# Fitting an antibody to the helices and loop of ribosomal protein bL9

How do you grip a surface where greasy side chains sit among charges? This site on large ribosomal subunit protein bL9, from Chloroflexota, mixes leucine and isoleucine with glutamate, arginine and the exposed backbone of a loop. A binder has to cover nonpolar surface without stranding the polar groups beside it.

Target: MKVLLLQDVEHLGKAGEIKDVSGGFGRNYLLPKGFAVLATKSQVKQAEERLAAQRRKAEAARKEAEALAARLAELTLTFTVKVGEQDRLYGSVTNADIAAKLHEVAGIEIDRRKIGLEDPIKRTGEYEVPVELMSGVSSTLKVVVVGE

Starting antibody Fv: VH: DVQLQESGPSLVKPSQTLSLTCSVTGDPFGYYSYSWIRKFPGNRLEYMGYVGKSGSATYNPSLKSRISITRDTSKNQYYLDLNSVTTEDTATYYCANYVLDYWGQGTLVTVSA VL: DIVLTQSPATLSVTPGNSVSLSCRASQSVSDNLHWYQQKSHESPRLLIKAVKTLNSGIPSRFSGSGSGTDFTLSINSVETEDFGMYFCQQSSSKHSTFGGGTKLEIK

All structures and binding outcomes here come from computation, not measurement. Numbering runs sequentially along each chain. Antibody residues are marked VH or VL, and unmarked residues belong to the target. Each step mutates the template, the best design so far.

## The loops around Glu109

Step 1 pairs VH G52V with K53Q, which likely leaves complex formation unaffected. VH Val52 packs on Glu109, which the glycine only grazed, and VH Gln53 keeps the lysine's packing and backbone hydrogen bond there. VH Tyr50, however, loses contact with His103. The template stays.

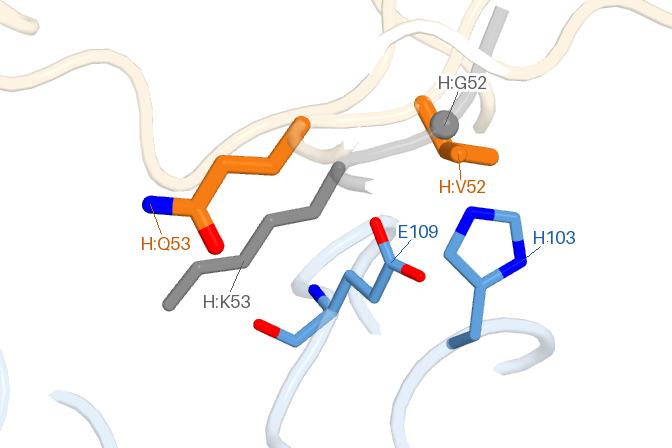
VH G52V and K53Q beside His103 and Glu109, with old side chains in gray, new ones in orange and target residues in blue. These views use one predicted model apiece and draw its polar contacts as dashes; the text goes by what most predictions agree on, which may be fewer bonds.

Step 2 computes VH Y31G and G52R against the template, and the result is strongly negative for binding. No reliable pose emerges. VH Tyr31 had packed on Leu68, Ile110 and Leu133, so losing its ring may be costly, but the arginine could share the blame.

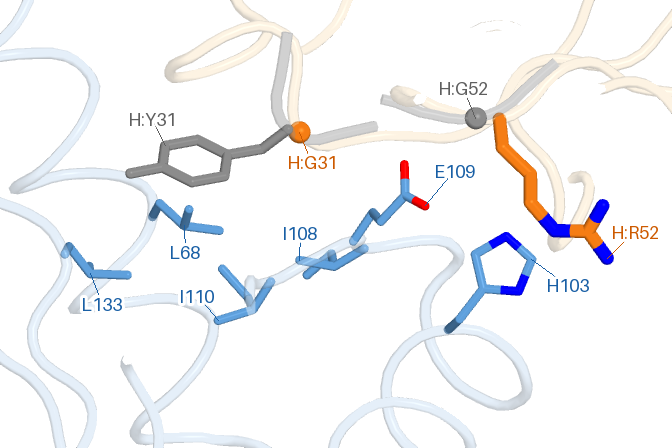
VH Y31G and G52R near Leu68, Glu109, Ile110 and Leu133.

Introduce VH Y98W in step 3 and you get a steep decline in predicted binding. VH Tyr98 lies against His103 and Gly107, while the tryptophan variant cannot be placed with confidence. Perhaps the larger ring does not fit so close to the target's backbone.

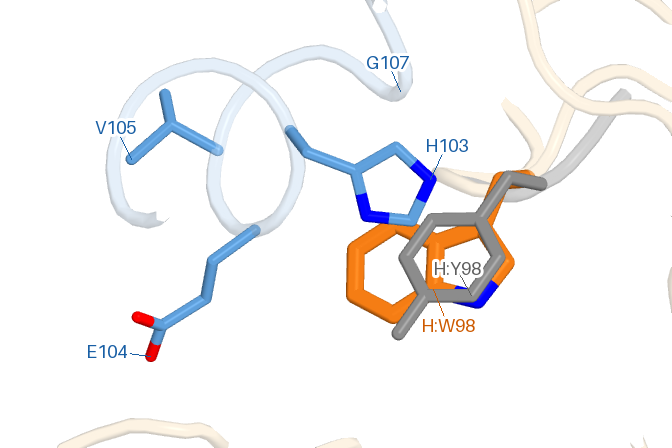
VH Y98W beside His103 and Gly107.

With VH K53T in step 4, the modelled binder holds the target less firmly. VH Lys53 packs on Glu109 and hydrogen-bonds to it through the backbone. Threonine removes the only positive charge at positions 52 and 53, which may matter, though the pose is too uncertain to tell.

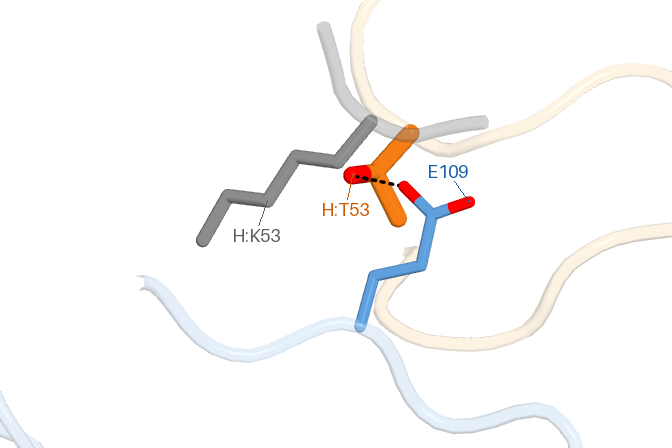
VH K53T beside Glu109.

VH G52K, in step 5, likely favors complex formation. Where glycine hardly reached Glu109, lysine packs against it. A long, positive side chain plausibly suits this acidic neighbor, although no salt bridge appears. VH Lys52 joins the template.

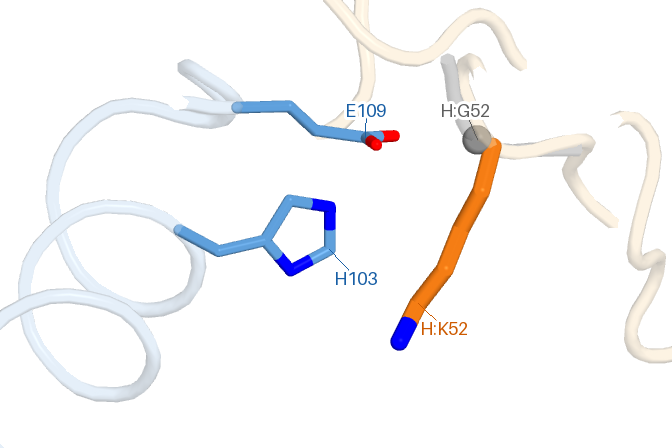
VH G52K near His103 and Glu109.

Step 6 sets VH K53S against the new template, and computed binding is flat. Serine keeps the backbone hydrogen bond to Glu109 and trades the lysine's packing for a further hydrogen bond. The exchange looks even, so VH Lys53 stays.

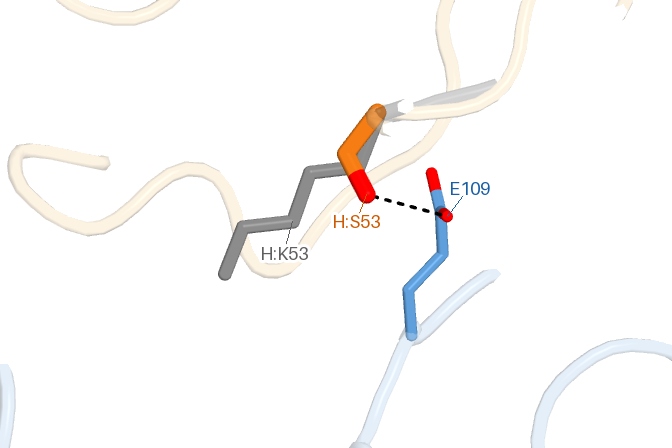
VH K53S beside Glu109.

Try VH Y31R in step 7 and predicted binding falls sharply. Like the tyrosine, arginine packs on Leu68 and pairs with the Glu109 backbone, and it adds a hydrogen bond to the Leu133 backbone. VH Phe29 loses Met134. These contacts hardly explain so large a drop, but a charge may be unwelcome beside the leucines.

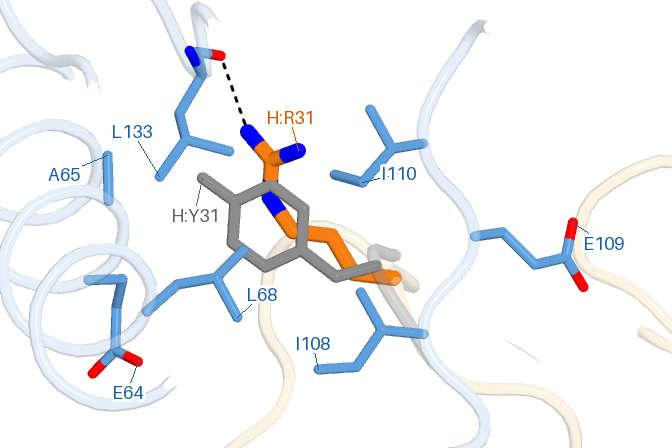
VH Y31R among Leu68, Glu109, Ile110 and Leu133.

With VH K53Y in step 8, the binder is expected to hold less firmly. The backbone hydrogen bond to Glu109 survives, but the packing goes. Nearby, VH Ser33 loses its hydrogen bond to Glu109, while VH Ser54 gains one and VH Lys52 reaches His103. The bulky ring may be unsettling this polar cluster.

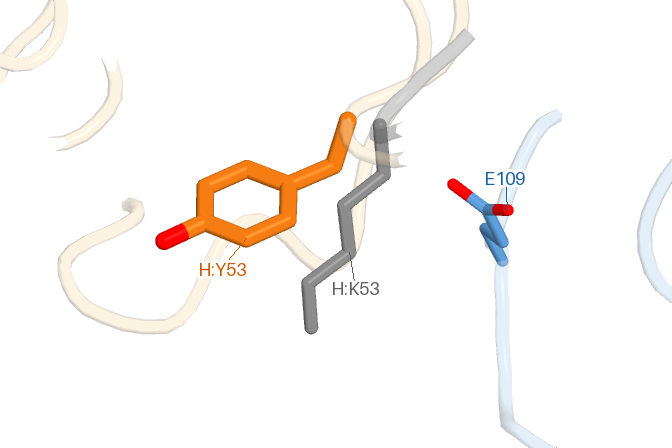
VH K53Y beside Glu109.

## CDR-H1 and CDR-H3, from Arg71 to His103

Step 9 brings VH D101W, which likely makes no difference to complex formation. The aspartate's salt bridge with Arg71 gives way to tryptophan packing on Arg71 and Ala106. One kind of contact seems to pay for the other, and the template keeps its aspartate.

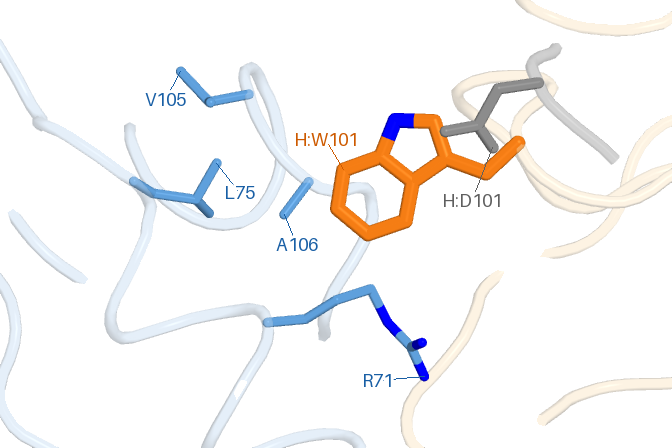
VH D101W near Arg71 and Ala106.

In step 10, VH S33A and Y98L together compute as strongly negative for binding, with no trustworthy pose. VH Ser33 had hydrogen-bonded to His103 and Glu109, and VH Tyr98 had covered His103 and Gly107. A hydroxyl and a ring vanish at once, so their costs cannot be separated.

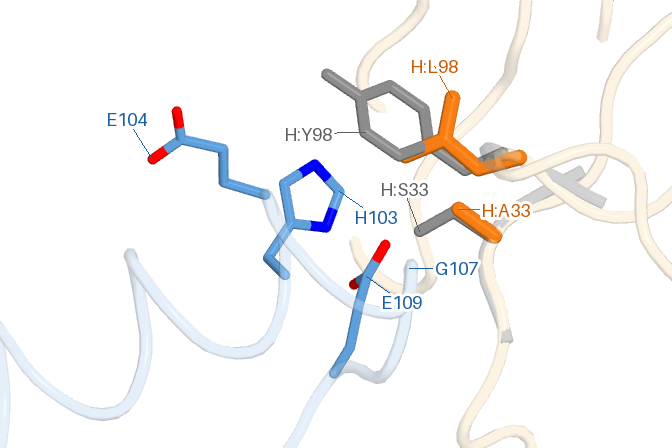
VH S33A and Y98L around His103, Gly107 and Glu109.

Introduce VH F29Q and Y31N in step 11 and you get no real shift in predicted binding. VH Gln29 packs on Glu64, where phenylalanine lay on Ala61 and Met134, and VH Asn31 only brushes Leu68 and the target loop. VH Ser33 and Tyr102 lose hydrogen bonds, but VH Lys52 and Ser54 gain contacts, perhaps compensating. The pair is not kept, yet it suggests that neither ring is indispensable.

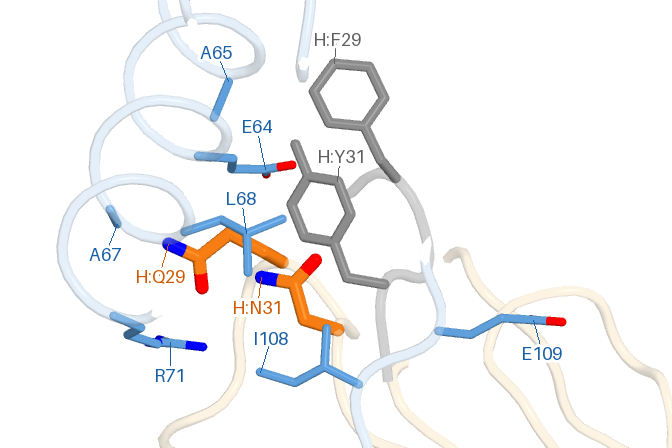
VH F29Q and Y31N near Glu64, Leu68 and Glu109.

With VH S33G in step 12, the modelled grip weakens. Serine hydrogen-bonds to His103 and Glu109, packs on His103 and pairs backbone to backbone with Gly107. Glycine makes only a backbone hydrogen bond to Glu109. The missing hydroxyl and a floppier loop are both plausible causes.

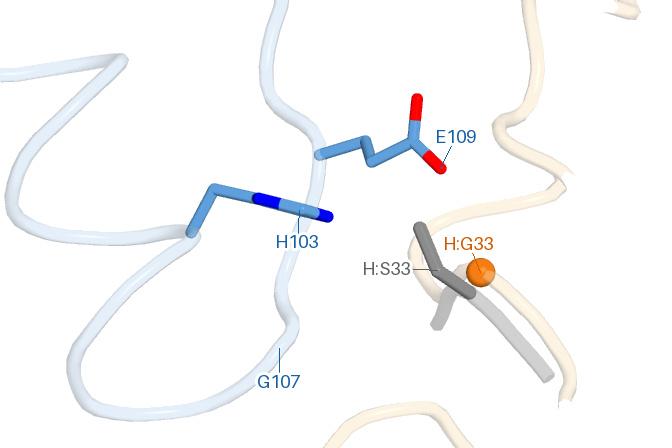
VH S33G beside His103, Gly107 and Glu109.

VH S33T, in step 13, likely promotes complex formation. Threonine retains the hydrogen bonds to His103, Glu109 and the Gly107 backbone, though not the packing on His103. No new contact explains the gain, but a branched side chain may hold the hydroxyl and backbone steadier. VH Thr33 enters the template.

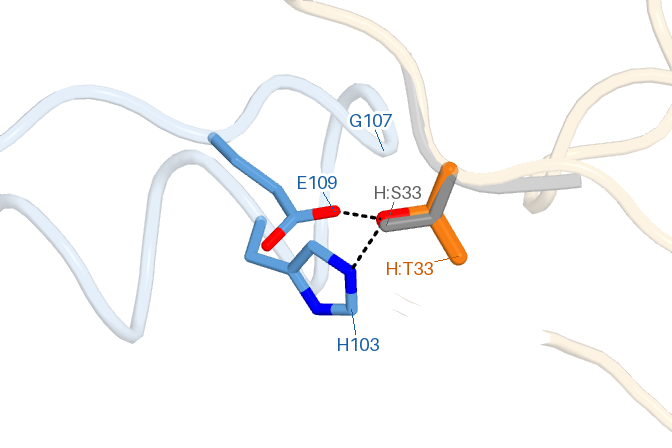
VH S33T beside His103, Gly107 and Glu109.

Step 14 compares VH N97F and Y98S with the template, and the computed outcome is heavily negative for binding. VH Asn97 had only skimmed Ala106, while VH Tyr98 had rested on His103 and Gly107. The variant has no dependable pose. Losing the tyrosine is a likely culprit, though the added phenylalanine may also interfere.

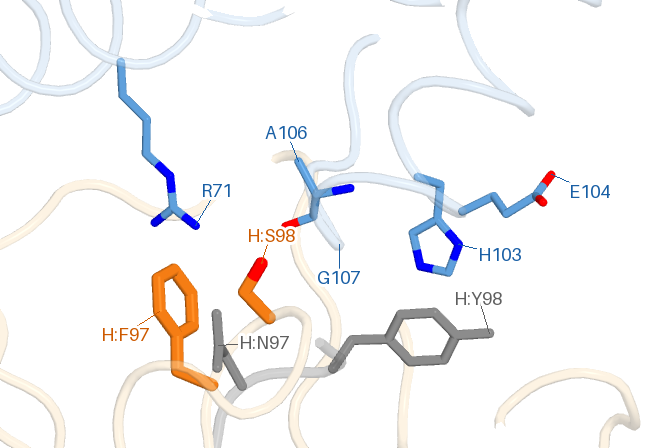
VH N97F and Y98S, laid onto the earlier design's pose, near His103, Ala106 and Gly107.

## The helix face and the rim

Make VH P28F and Y32V in step 15 and you get an improvement in predicted binding. Proline touched Ala61 and Glu64, whereas VH Phe28 lies across Ala67, Leu68 and Arg71. VH Val32 gives up the tyrosine's hydrogen bond to Arg71 and its packing on Arg71 and Ile108.

The neighbors adjust too. VH Phe29 leaves Ala61 and Met134 for a backbone hydrogen bond to Glu64, VH Tyr31 lets go of Leu133 and packs on Glu64, and VH Lys53 gains a hydrogen bond to the Glu109 backbone. The smaller valine may make room for the new ring on the helix, but neither mutation is tested alone. Both are carried forward.

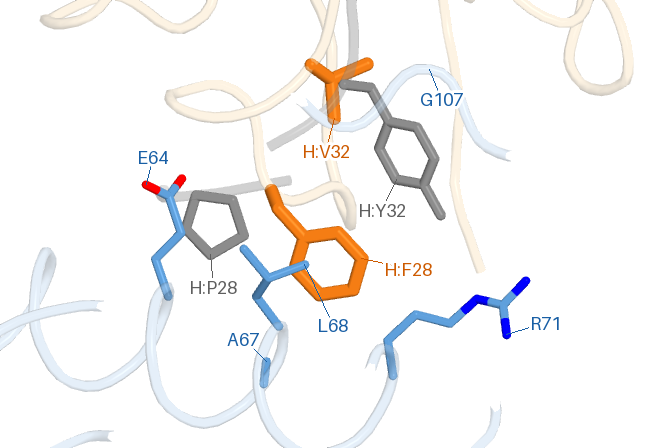
VH P28F and Y32V near Ala67, Leu68 and Arg71, with the old binder laid onto the new pose.

With VH G30R and VL N32K in step 16, the binder is predicted to hold about as firmly. Both original residues were barely in contact. VH Arg30 now packs on Ala61 and Glu64 and forms a salt bridge with the latter, while VL Lys32 forms one with Glu104. Such ion pairs may only repay the cost of displacing water. Neither is kept.

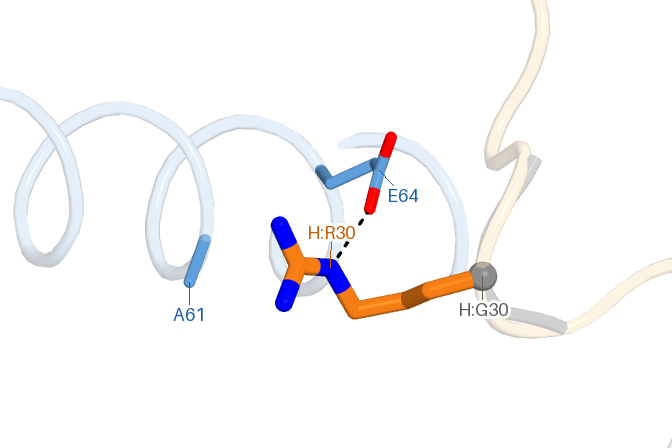
VH G30R near Ala61 and Glu64.

Step 17 returns to VH K53T, which likely leaves complex formation unchanged. Threonine keeps the packing and backbone hydrogen bond at Glu109, and swaps the lysine's bond to that residue's backbone for one to its side chain. The same mutation hurt in step 4. VH Lys52 may now supply the charge, although other positions have changed as well. The template stands.

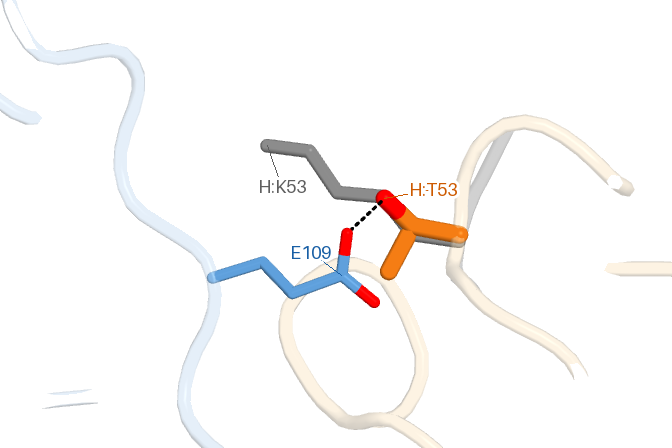
VH K53T beside Glu109.

## What the site asks for

The best design carries VH P28F, Y32V, S33T and G52K. Its predicted binding is far better than the starting antibody's, and its interface is modelled with confidence.

Final design: VH: DVQLQESGPSLVKPSQTLSLTCSVTGDFFGYVTYSWIRKFPGNRLEYMGYVKKSGSATYNPSLKSRISITRDTSKNQYYLDLNSVTTEDTATYYCANYVLDYWGQGTLVTVSA VL: DIVLTQSPATLSVTPGNSVSLSCRASQSVSDNLHWYQQKSHESPRLLIKAVKTLNSGIPSRFSGSGSGTDFTLSINSVETEDFGMYFCQQSSSKHSTFGGGTKLEIK

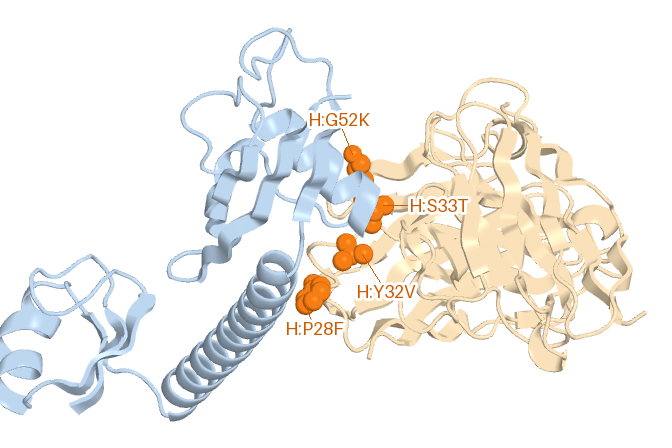
The final complex, with the target in pale blue, the binder in pale orange and side chains that differ from the start as orange spheres.

The predictions favor an interface carried by VH and centered on the stretch from His103 to Glu109. VH position 33 wants a small hydroxyl side chain, preferably threonine, to link His103 and Glu109 while its backbone pairs with Gly107. Tyrosine at VH 98 covers His103 and Gly107, with VH Val99 alongside on Ala106. Lysine at VH 52 suits Glu109, and once it is present VH 53 accepts lysine, serine or threonine.

On the helix, the models favor phenylalanine at VH 28 together with valine at VH 32, while VH Tyr31 packs on Glu64, Leu68 and Ile110. They argue against arginine at VH 31, glycine at VH 33, tyrosine at VH 53 and replacing VH Tyr98, since every variant lacking it fares much worse. Adding salt bridges to Glu64 and Glu104 together brings no predicted gain.